The target is a bacterial AraC family transcriptional regulator.

Target sequence: MANARMKLFLRYIHDHYTEHISLADIAKSANVSESETLRCFKLCMQMTPYRYLLELRLERAAKLLRETDEPVTNIADMVGFSQVSYFGKCFKTKTGYSPKEYRE

Starting binder sequence: DELEELEEEDEDDSDDEKDDDKDDSQARIKILRSLMFFFFSFMHDAEEKNKDNGASEEVKEAIEFADSLYDILMSLNMKASRQ

A model of the two together, with the target as the first chain:
């Protein structure tokens, strides 16, 4: 049951990560409460829904940085960050490199 | 937003390298999560690219395999996190 709900949550996140999404949106995807959603993520993944979303956005940004010539500001927007400075901070924390450095 | 309120929980994570047993257990949990992330991402991406009758038998088999691995990894991760 928790595993089946978790797949619905993750599918929603993967379908919509480029847009603004809320905990309520994720919970609604499996017809459960926000509290149940948080409990499922803790039980099954030991991370928050926000952390999962952040990791997904950064992973997709890393691919775009290597596979395209898109400006860093465009990539941040393409993967769902509203602020380029926050994107740069999170990307460096995850990879050890700024987006510019990561691209070379 | 409500998701931004949750990021505090993640900020304190992952700095514990003091104890070999604890460090080993946490490393295993992180590996399991990374593998779950990878296989779910693979399955979802493959499904998206092949939504309509575009998936070959090989792609369909790979999707089913990734889905099965995700379920196994989830089960292992839930057991590991109880410790």
């Amino acid at each position: 049951m928790a595993n089946a709900r978790m797949k619905l949550f993750l599918r929603y996140i993967h379908d919509h990560y480029t847009e603004h999404i809320s905990l309520a949106d994720i919970a609604k995807s499996a017809n459960v409460s926000e509290s149940e959603t948080l409990r499922c993520f803790k039980l099954c993944m030991q991370m928050t829904p926000y952390r999962y979303l952040l990791e997904l956005r950064l992973e997709r940004a890393a691919k775009l940085l290597r596979e395209t010539d898109e400006p860093v500001t465009n990539i941040a927007d393409m993967v769902g960050f509203s602020q380029v400075s926050y994107f740069g901070k999170c990307f460096k924390t995850k990879t050890g490199y700024s987006p510019k450095e990561y691209r070379e | 937003d409500e998701l931004e309120e949750l990021e505090e929980e993640d900020e304190d994570d992952s700095d514990d390298e003091k104890d070999d047993d604890k460090d080993d257990s946490q490393a295993r949990i992180k590996i399991l999560r990374s593998l779950m992330f990878f296989f779910f991402s693979f399955m979802h991406d493959a499904e998206e690219k092949n939504k309509d009758n575009g998936a070959s038998e090989e792609v369909k088999e790979a999707i089913e395999f990734a889905d099965s691995l995700y379920d196994i990894l989830m089960s292992l991760n839930m057991k590991a996190s109880r410790q």

Every structure and binding outcome here is computed, not measured.

## Candidate 1

What does R33L+E47Q do to predicted binding? Nothing, essentially.

In binder helix 3, R33 hydrogen-bonds to the backbone of target M45 and Q46, and E47 forms a salt bridge with target R11. The edits remove those bonds. The pose shifts, L33 settles against target M47, Y52 and E55, and binder L32 and M36 gain packing, which may offset the losses. The starting sequence remains the working design.

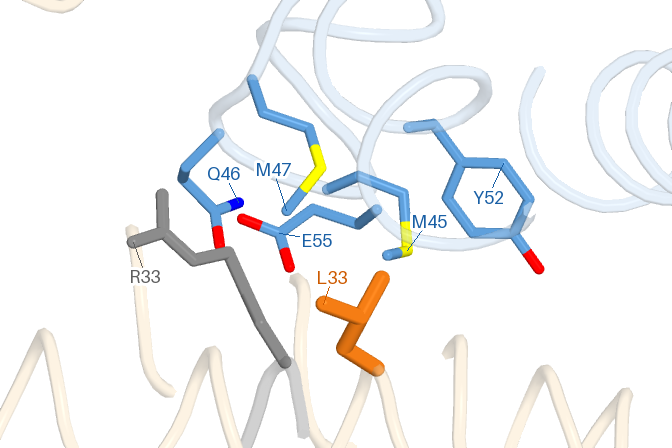
R33L, with the old side chain gray, the new one orange, and target M45, Q46, M47, Y52 and E55 blue. Only one of the repeated predictions is pictured each time, with dashes for its possible hydrogen bonds; some don't hold up in repeat predictions, and the text doesn't count them.

## Candidate 2

Does E17F+N77L gain or lose predicted affinity? It gains.

In binder helix 4, N77 hydrogen-bonds to target Q46 and the backbone of C44. Leucine gives up both bonds to lie against target M45, a natural partner for a nonpolar side chain. Position 17, in helix 2, has no lasting contact before or after, so L77 is the likelier cause, though it is not tested alone. Both edits enter the working design.

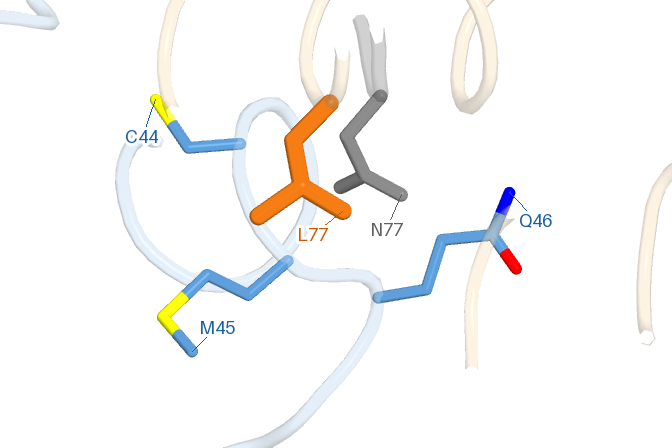
N77L beside target C44, M45 and Q46.

## Candidate 3

Is E11D+F17K+D45Q+L77I bad news for binding? Yes, binding is predicted to suffer.

D45Q, in binder helix 3, removes a salt bridge with target R60. I77 only grazes target C44 and M45, perhaps because its branched shape fits less well than leucine. Either change could matter, while binder positions 11 and 17 stay off the interface. The edits are dropped.

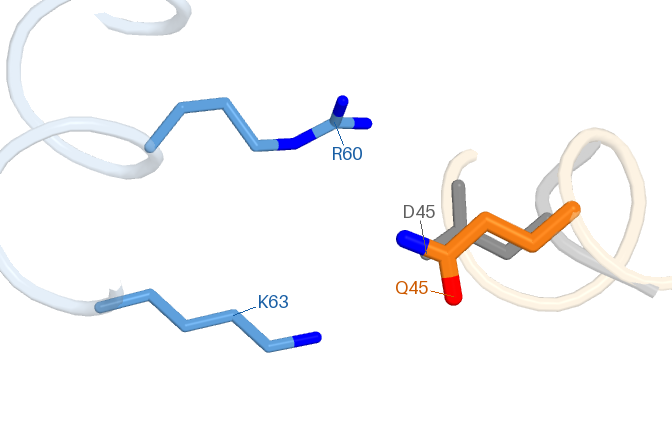
D45Q near target R60 and K63.

## Candidate 4

Is it true that D1H+L6M would impair recognition of the target? No, predicted recognition holds steady.

At the binder's N-terminus, D1 only brushes target S22, and L6, in helix 1, rests on target Y50. Neither replacement keeps a stable contact, which suggests these touches contribute little. The working design stands.

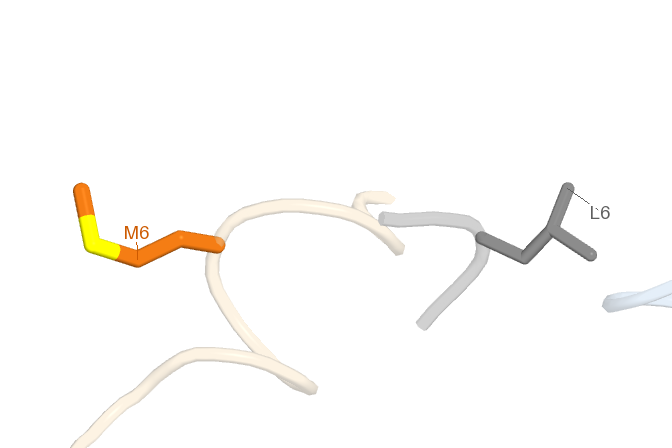
L6M, with the old binder overlaid on the new pose and no target residue near enough to show.

## Candidate 5

Would E2K+L6M+Q26E+F40I bind any differently from the working design? Yes, far more weakly, by prediction.

F40, in binder helix 3, spreads across target K7, L10, R11 and H14. The shorter isoleucine reaches only L10 and H14, and binder M36 also leaves L10. Binder positions 2 and 26 have little contact to lose, and M6 keeps its place on target Y50. Poorer filling at position 40 is therefore the main suspect. Nothing is kept.

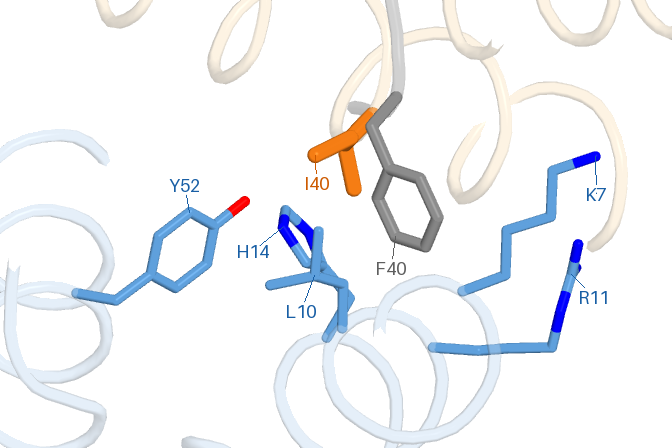
F40I among target K7, L10, R11, H14 and Y52.

## Candidate 6

Up, down or flat: where does D13R+F37L+F40M+S81I send predicted binding? Up.

The pose shifts, and binder M40 covers target L10, R11 and H14. It lets go of K7 but, unlike isoleucine, still reaches R11, suggesting that reach matters more than an aromatic ring. Binder L37, one turn away, keeps target Y52, L56 and E59 and adds E55.

Near the end of binder helix 4, I81 trades serine's backbone hydrogen bond with target Q46 for nonpolar contact with M45, while still touching Q46. Binder R13, in a loop, has no lasting contact. The credit cannot be divided, and all four edits join the working design.

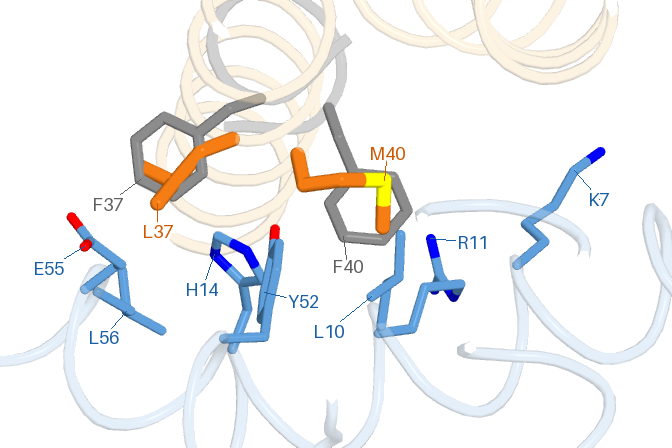
F40M and F37L against target K7, L10, R11, H14, Y52, E55 and L56.

## Candidate 7

What verdict describes the predicted effect of R33K+M36Q on binding? Decline.

Binder K33 preserves arginine's hydrogen bonds to the backbone of target M45 and Q46, but loses its packing against M45 and M47. Nearby in helix 3, Q36 still meets target M45 but leaves L10. Less nonpolar contact, with an amide placed beside a methionine, plausibly explains the drop. Both edits are discarded.

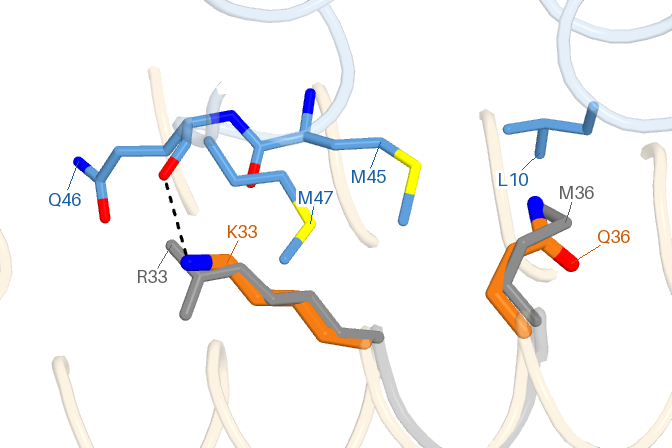
R33K and M36Q beside target L10, M45, Q46 and M47.

## Candidate 8

Is L37M+Y70F expected to gain or lose affinity? It should gain.

Y70, in binder helix 4, hydrogen-bonds to the backbone of target N3 and K7. Phenylalanine lacks the hydroxyl and instead lies against K7 and L10, where a lysine's hydrocarbon stem and a leucine may favor a nonpolar ring. Binder M37 keeps target Y52, E55 and L56 but releases E59. Neither edit is isolated, and both pass into the working design.

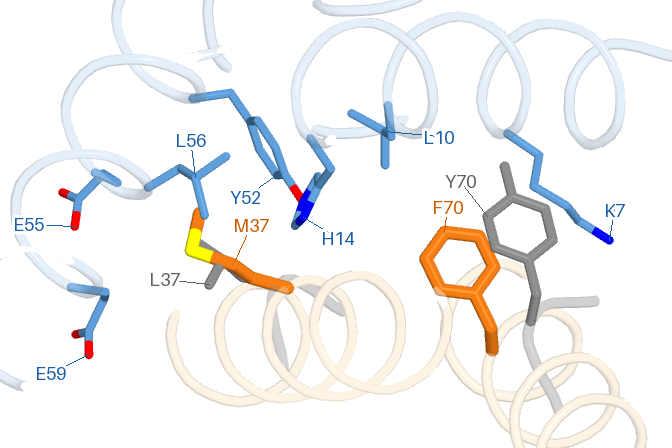
L37M and Y70F with target K7, L10, H14, Y52, E55, L56 and E59.

## Candidate 9

Does D1E+L6V+L77M+I81N spell trouble for binding? Yes, the prediction is weaker.

Binder N81 gains a hydrogen bond to the backbone of target L43 but abandons M45, while M77 spreads over target C44, M45 and Q46. Binder positions 1 and 6 lose their touches on target H20 and L23, and binder M40 slips off target R11. The new contacts apparently fail to repay the lost packing. The working design is unchanged.

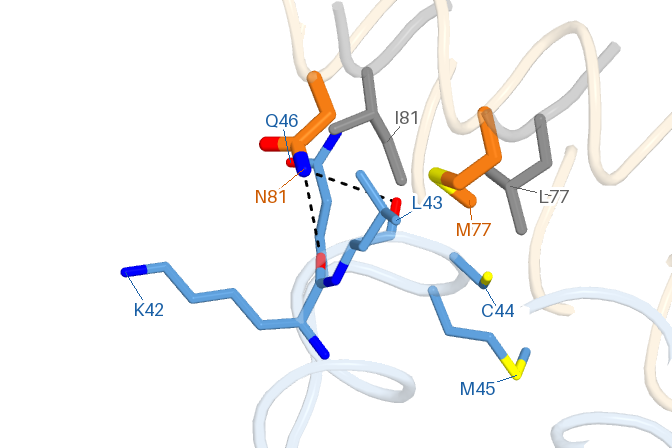
I81N and L77M near target K42, L43, C44, M45 and Q46.

## Candidate 10

E7A+M78Q would impair recognition: true or false? False; computed recognition stays level.

A7, in binder helix 1, loses glutamate's contact with target Y50. Q78, in helix 4, keeps methionine's contact with target C44 and adds a hydrogen bond to N3. The changes may cancel, or both may be minor. Neither is retained.

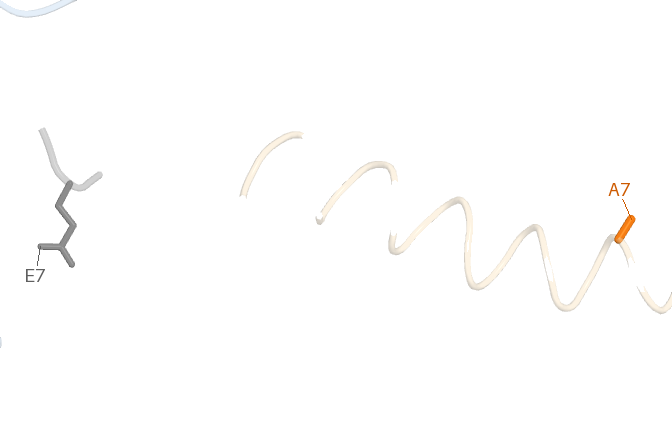
E7A, with the old binder overlaid on the new pose and no target residue in range.

## Candidate 11

Would D15R+M78Q change the binder's hold on the target? No, the modelled hold is about the same.

Binder position 15 sits in a loop with no stable target contact, so this comes close to testing M78Q alone. The hydrogen bond to target N3 returns without evident benefit, perhaps because water serves those polar groups equally well. The working design stays.

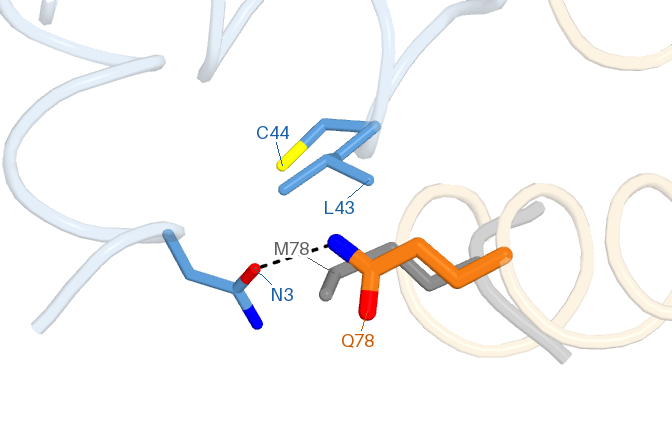
M78Q beside target N3, L43 and C44.

## Candidate 12

Does predicted binding go up, down or stay flat with E7K+D16L+M37K+E47Y? Down.

Binder K37 forms salt bridges with target E55 and E59, but leaves the nonpolar L56 and approaches the like-charged K94. Binder Y47 forfeits the salt bridge with target R11. These costs seem to outweigh the additions, which include binder K7 reaching target Y86 and binder L16 meeting target Y50 and L54. The edits are set aside.

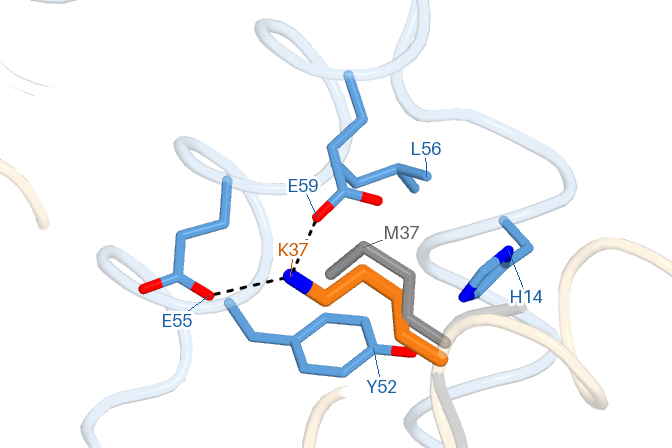
M37K among target H14, Y52, E55, L56 and E59.

## Candidate 13

What change in binding is predicted for M37L+E47R? None.

Binder L37 retains target Y52, E55 and L56 and regains E59. Binder R47 replaces a salt bridge with a like charge against target R11, yet packs against it. Unless the effects cancel, that bridge is dispensable and leucine serves about as well as methionine, which would point to Y70F as the source of candidate 8's gain. The working design keeps M37 and E47.

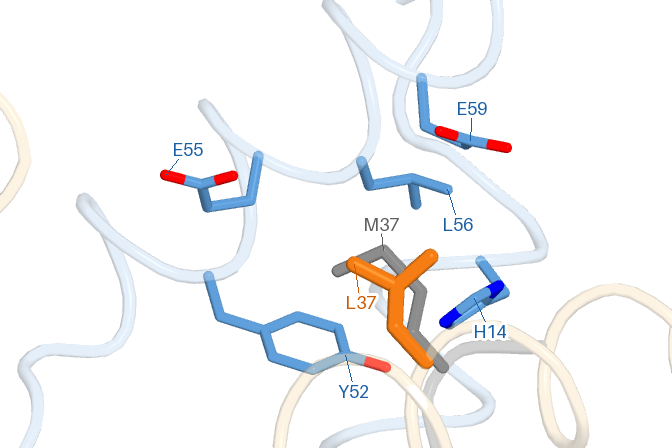
M37L among target H14, Y52, E55, L56 and E59.

## Candidate 14

Does D21G+M78Q gain or lose affinity? Neither; predicted affinity hardly moves.

Position 21, in binder helix 2, stays off the interface, and glycine's tendency to loosen helices has no visible cost. Binder Q78 again touches target C44 and bonds to N3 to no advantage. Neither edit is adopted.

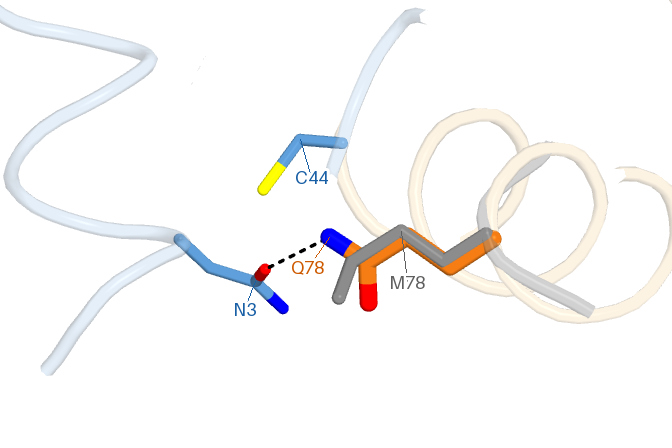
M78Q next to target N3 and C44.

## Candidate 15

Is D1K+D15R bad news for predicted binding? No, the news is neutral.

Binder residue 1 exchanges a faint touch on target H20 for faint touches on L23 and E34, and binder E2 picks up a hydrogen bond to H20. Binder R15 has no lasting partner. Reversing these peripheral charges seems to matter little, and the working design carries on.

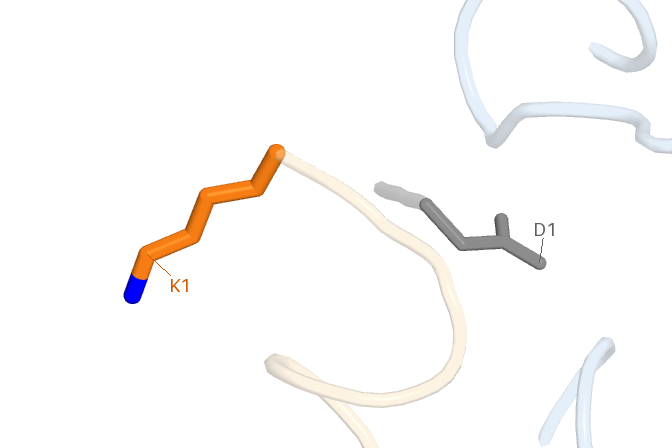
D1K, with the old binder overlaid on the new pose and no target residue close enough to draw.

## Candidate 16

Is it fair to say F17W+D67E would impair recognition? No, recognition is expected to remain steady.

E67, in binder helix 4, is longer than aspartate but preserves the salt bridge with target K7. Binder W17 loses only a glancing contact with target E55. With so little chemistry altered at the interface, the result is unsurprising. The edits are not kept.

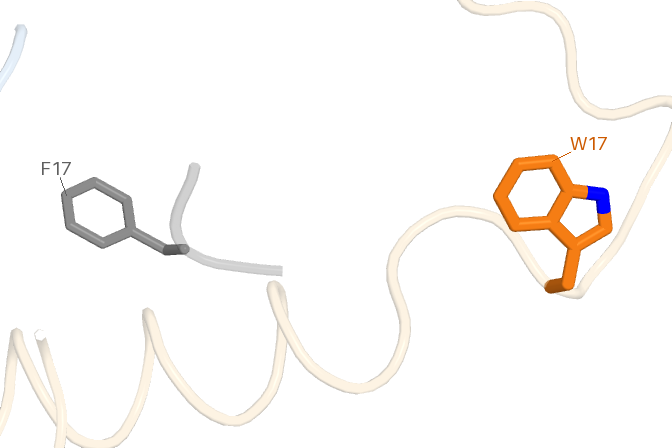
F17W, with the old binder overlaid on the new pose and no target residue nearby to show.

## Candidate 17

Would L3I+Q26K bind differently from the working design? No, essentially no differently in the model.

In binder helix 1, I3 keeps target S22 and L23 but loses I21 and Y50. In helix 3, K26 drops glutamine's hydrogen bond to target Q46. These contacts appear to be secondary, and the working design remains as it is.

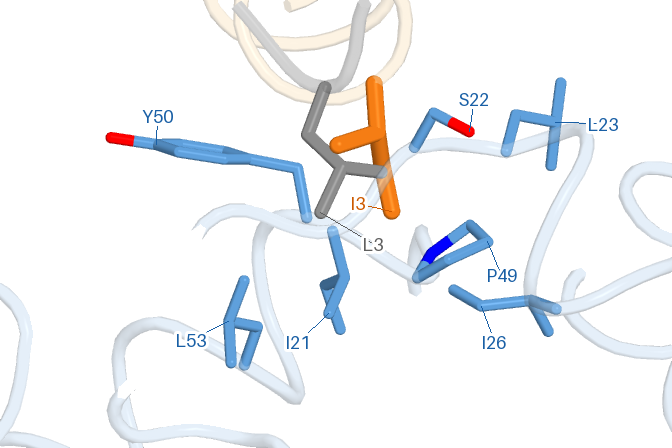
L3I near target I21, S22, L23, I26, P49, Y50 and L53.

## Candidate 18

Up, down or flat: what is the binding prediction for D16Y+M40N? Sharply down.

Binder M40 spans target L10, R11 and H14, whereas the short, polar asparagine touches only H14. Binder Y16 adds contact with target R51, and a few other contacts form, without rescuing the result. As with isoleucine, a side chain too short for this site is the likely cause. Both edits are rejected.

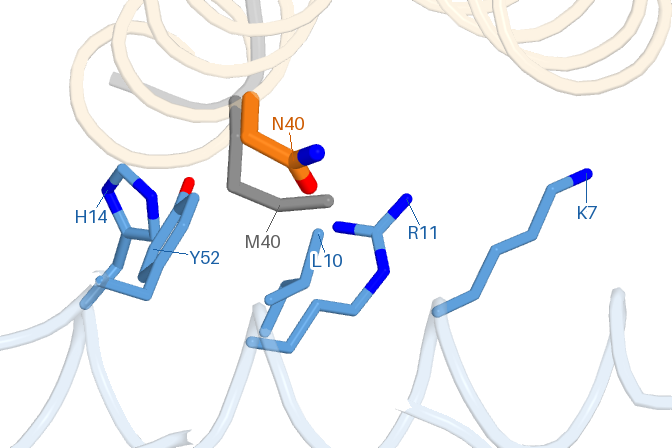
M40N facing target K7, L10, R11, H14 and Y52.

## Candidate 19

Which word sums up predicted binding for D16Q+F70D+M74K+M78G? Collapse.

The complex cannot be modelled reliably, so the new contacts are unknown. In the working design, binder F70 covers target K7 and L10, M74 meets N3 and M6, and M78 meets C44, while binder D16 has no steady partner. Two charges and a glycine probably dismantle this nonpolar face of helix 4, though no single edit can be blamed. None is carried forward.

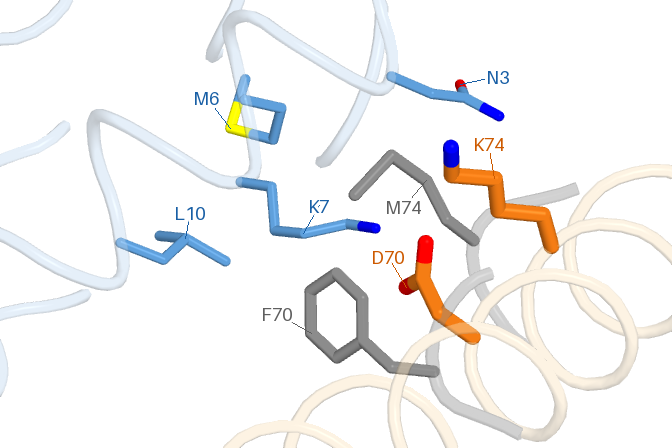
M74K and F70D overlaid on the earlier design's pose, beside target N3, M6, K7 and L10.

## What the target wants

The best design is candidate 8, predicted to bind far better than the start. It carries D13R+E17F+F37M+F40M+Y70F+N77L+S81I.

Final sequence: DELEELEEEDEDRSDDFKDDDKDDSQARIKILRSLMMFFMSFMHDAEEKNKDNGASEEVKEAIEFADSLFDILMSLLMKAIRQ

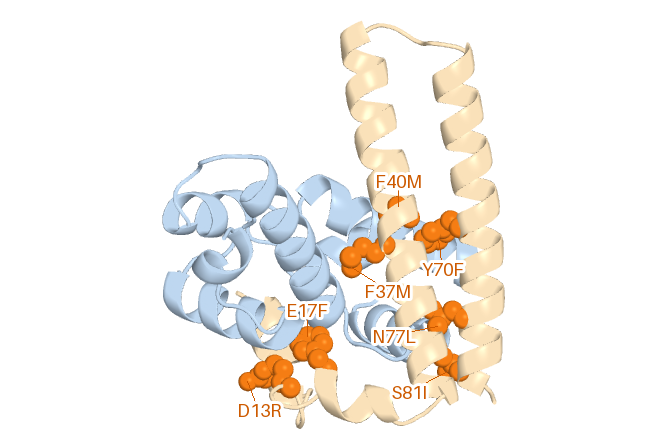
The final complex, with the target pale blue, the binder pale orange and side chains that differ from the start as orange spheres.

The predictions favor nonpolar packing from binder helices 3 and 4. Position 40 appears to need a long, nonpolar side chain such as methionine, spanning target L10, R11 and H14. Position 37 suits methionine or leucine against target Y52 and L56. Binder F70 and M74 cover the target's N-terminal helix, while M36, L77 and I81 gather around target M45. Position 78 accepts methionine or glutamine.

Polar contacts accompany this core: binder R33 with the backbone of target M45 and Q46, binder D45 with target R60, and binder D67 and D71 with target K7. Glutamate also serves at 67. The binder's N-terminal edge and positions 15 and 21 tolerate change.

The predictions argue against short side chains at binder position 40, and against polar or charged ones at 36, 37, 70, 74 and 81, although those edits all come in combinations. On this target, an extra hydrogen bond or salt bridge seldom appears to repay lost nonpolar contact.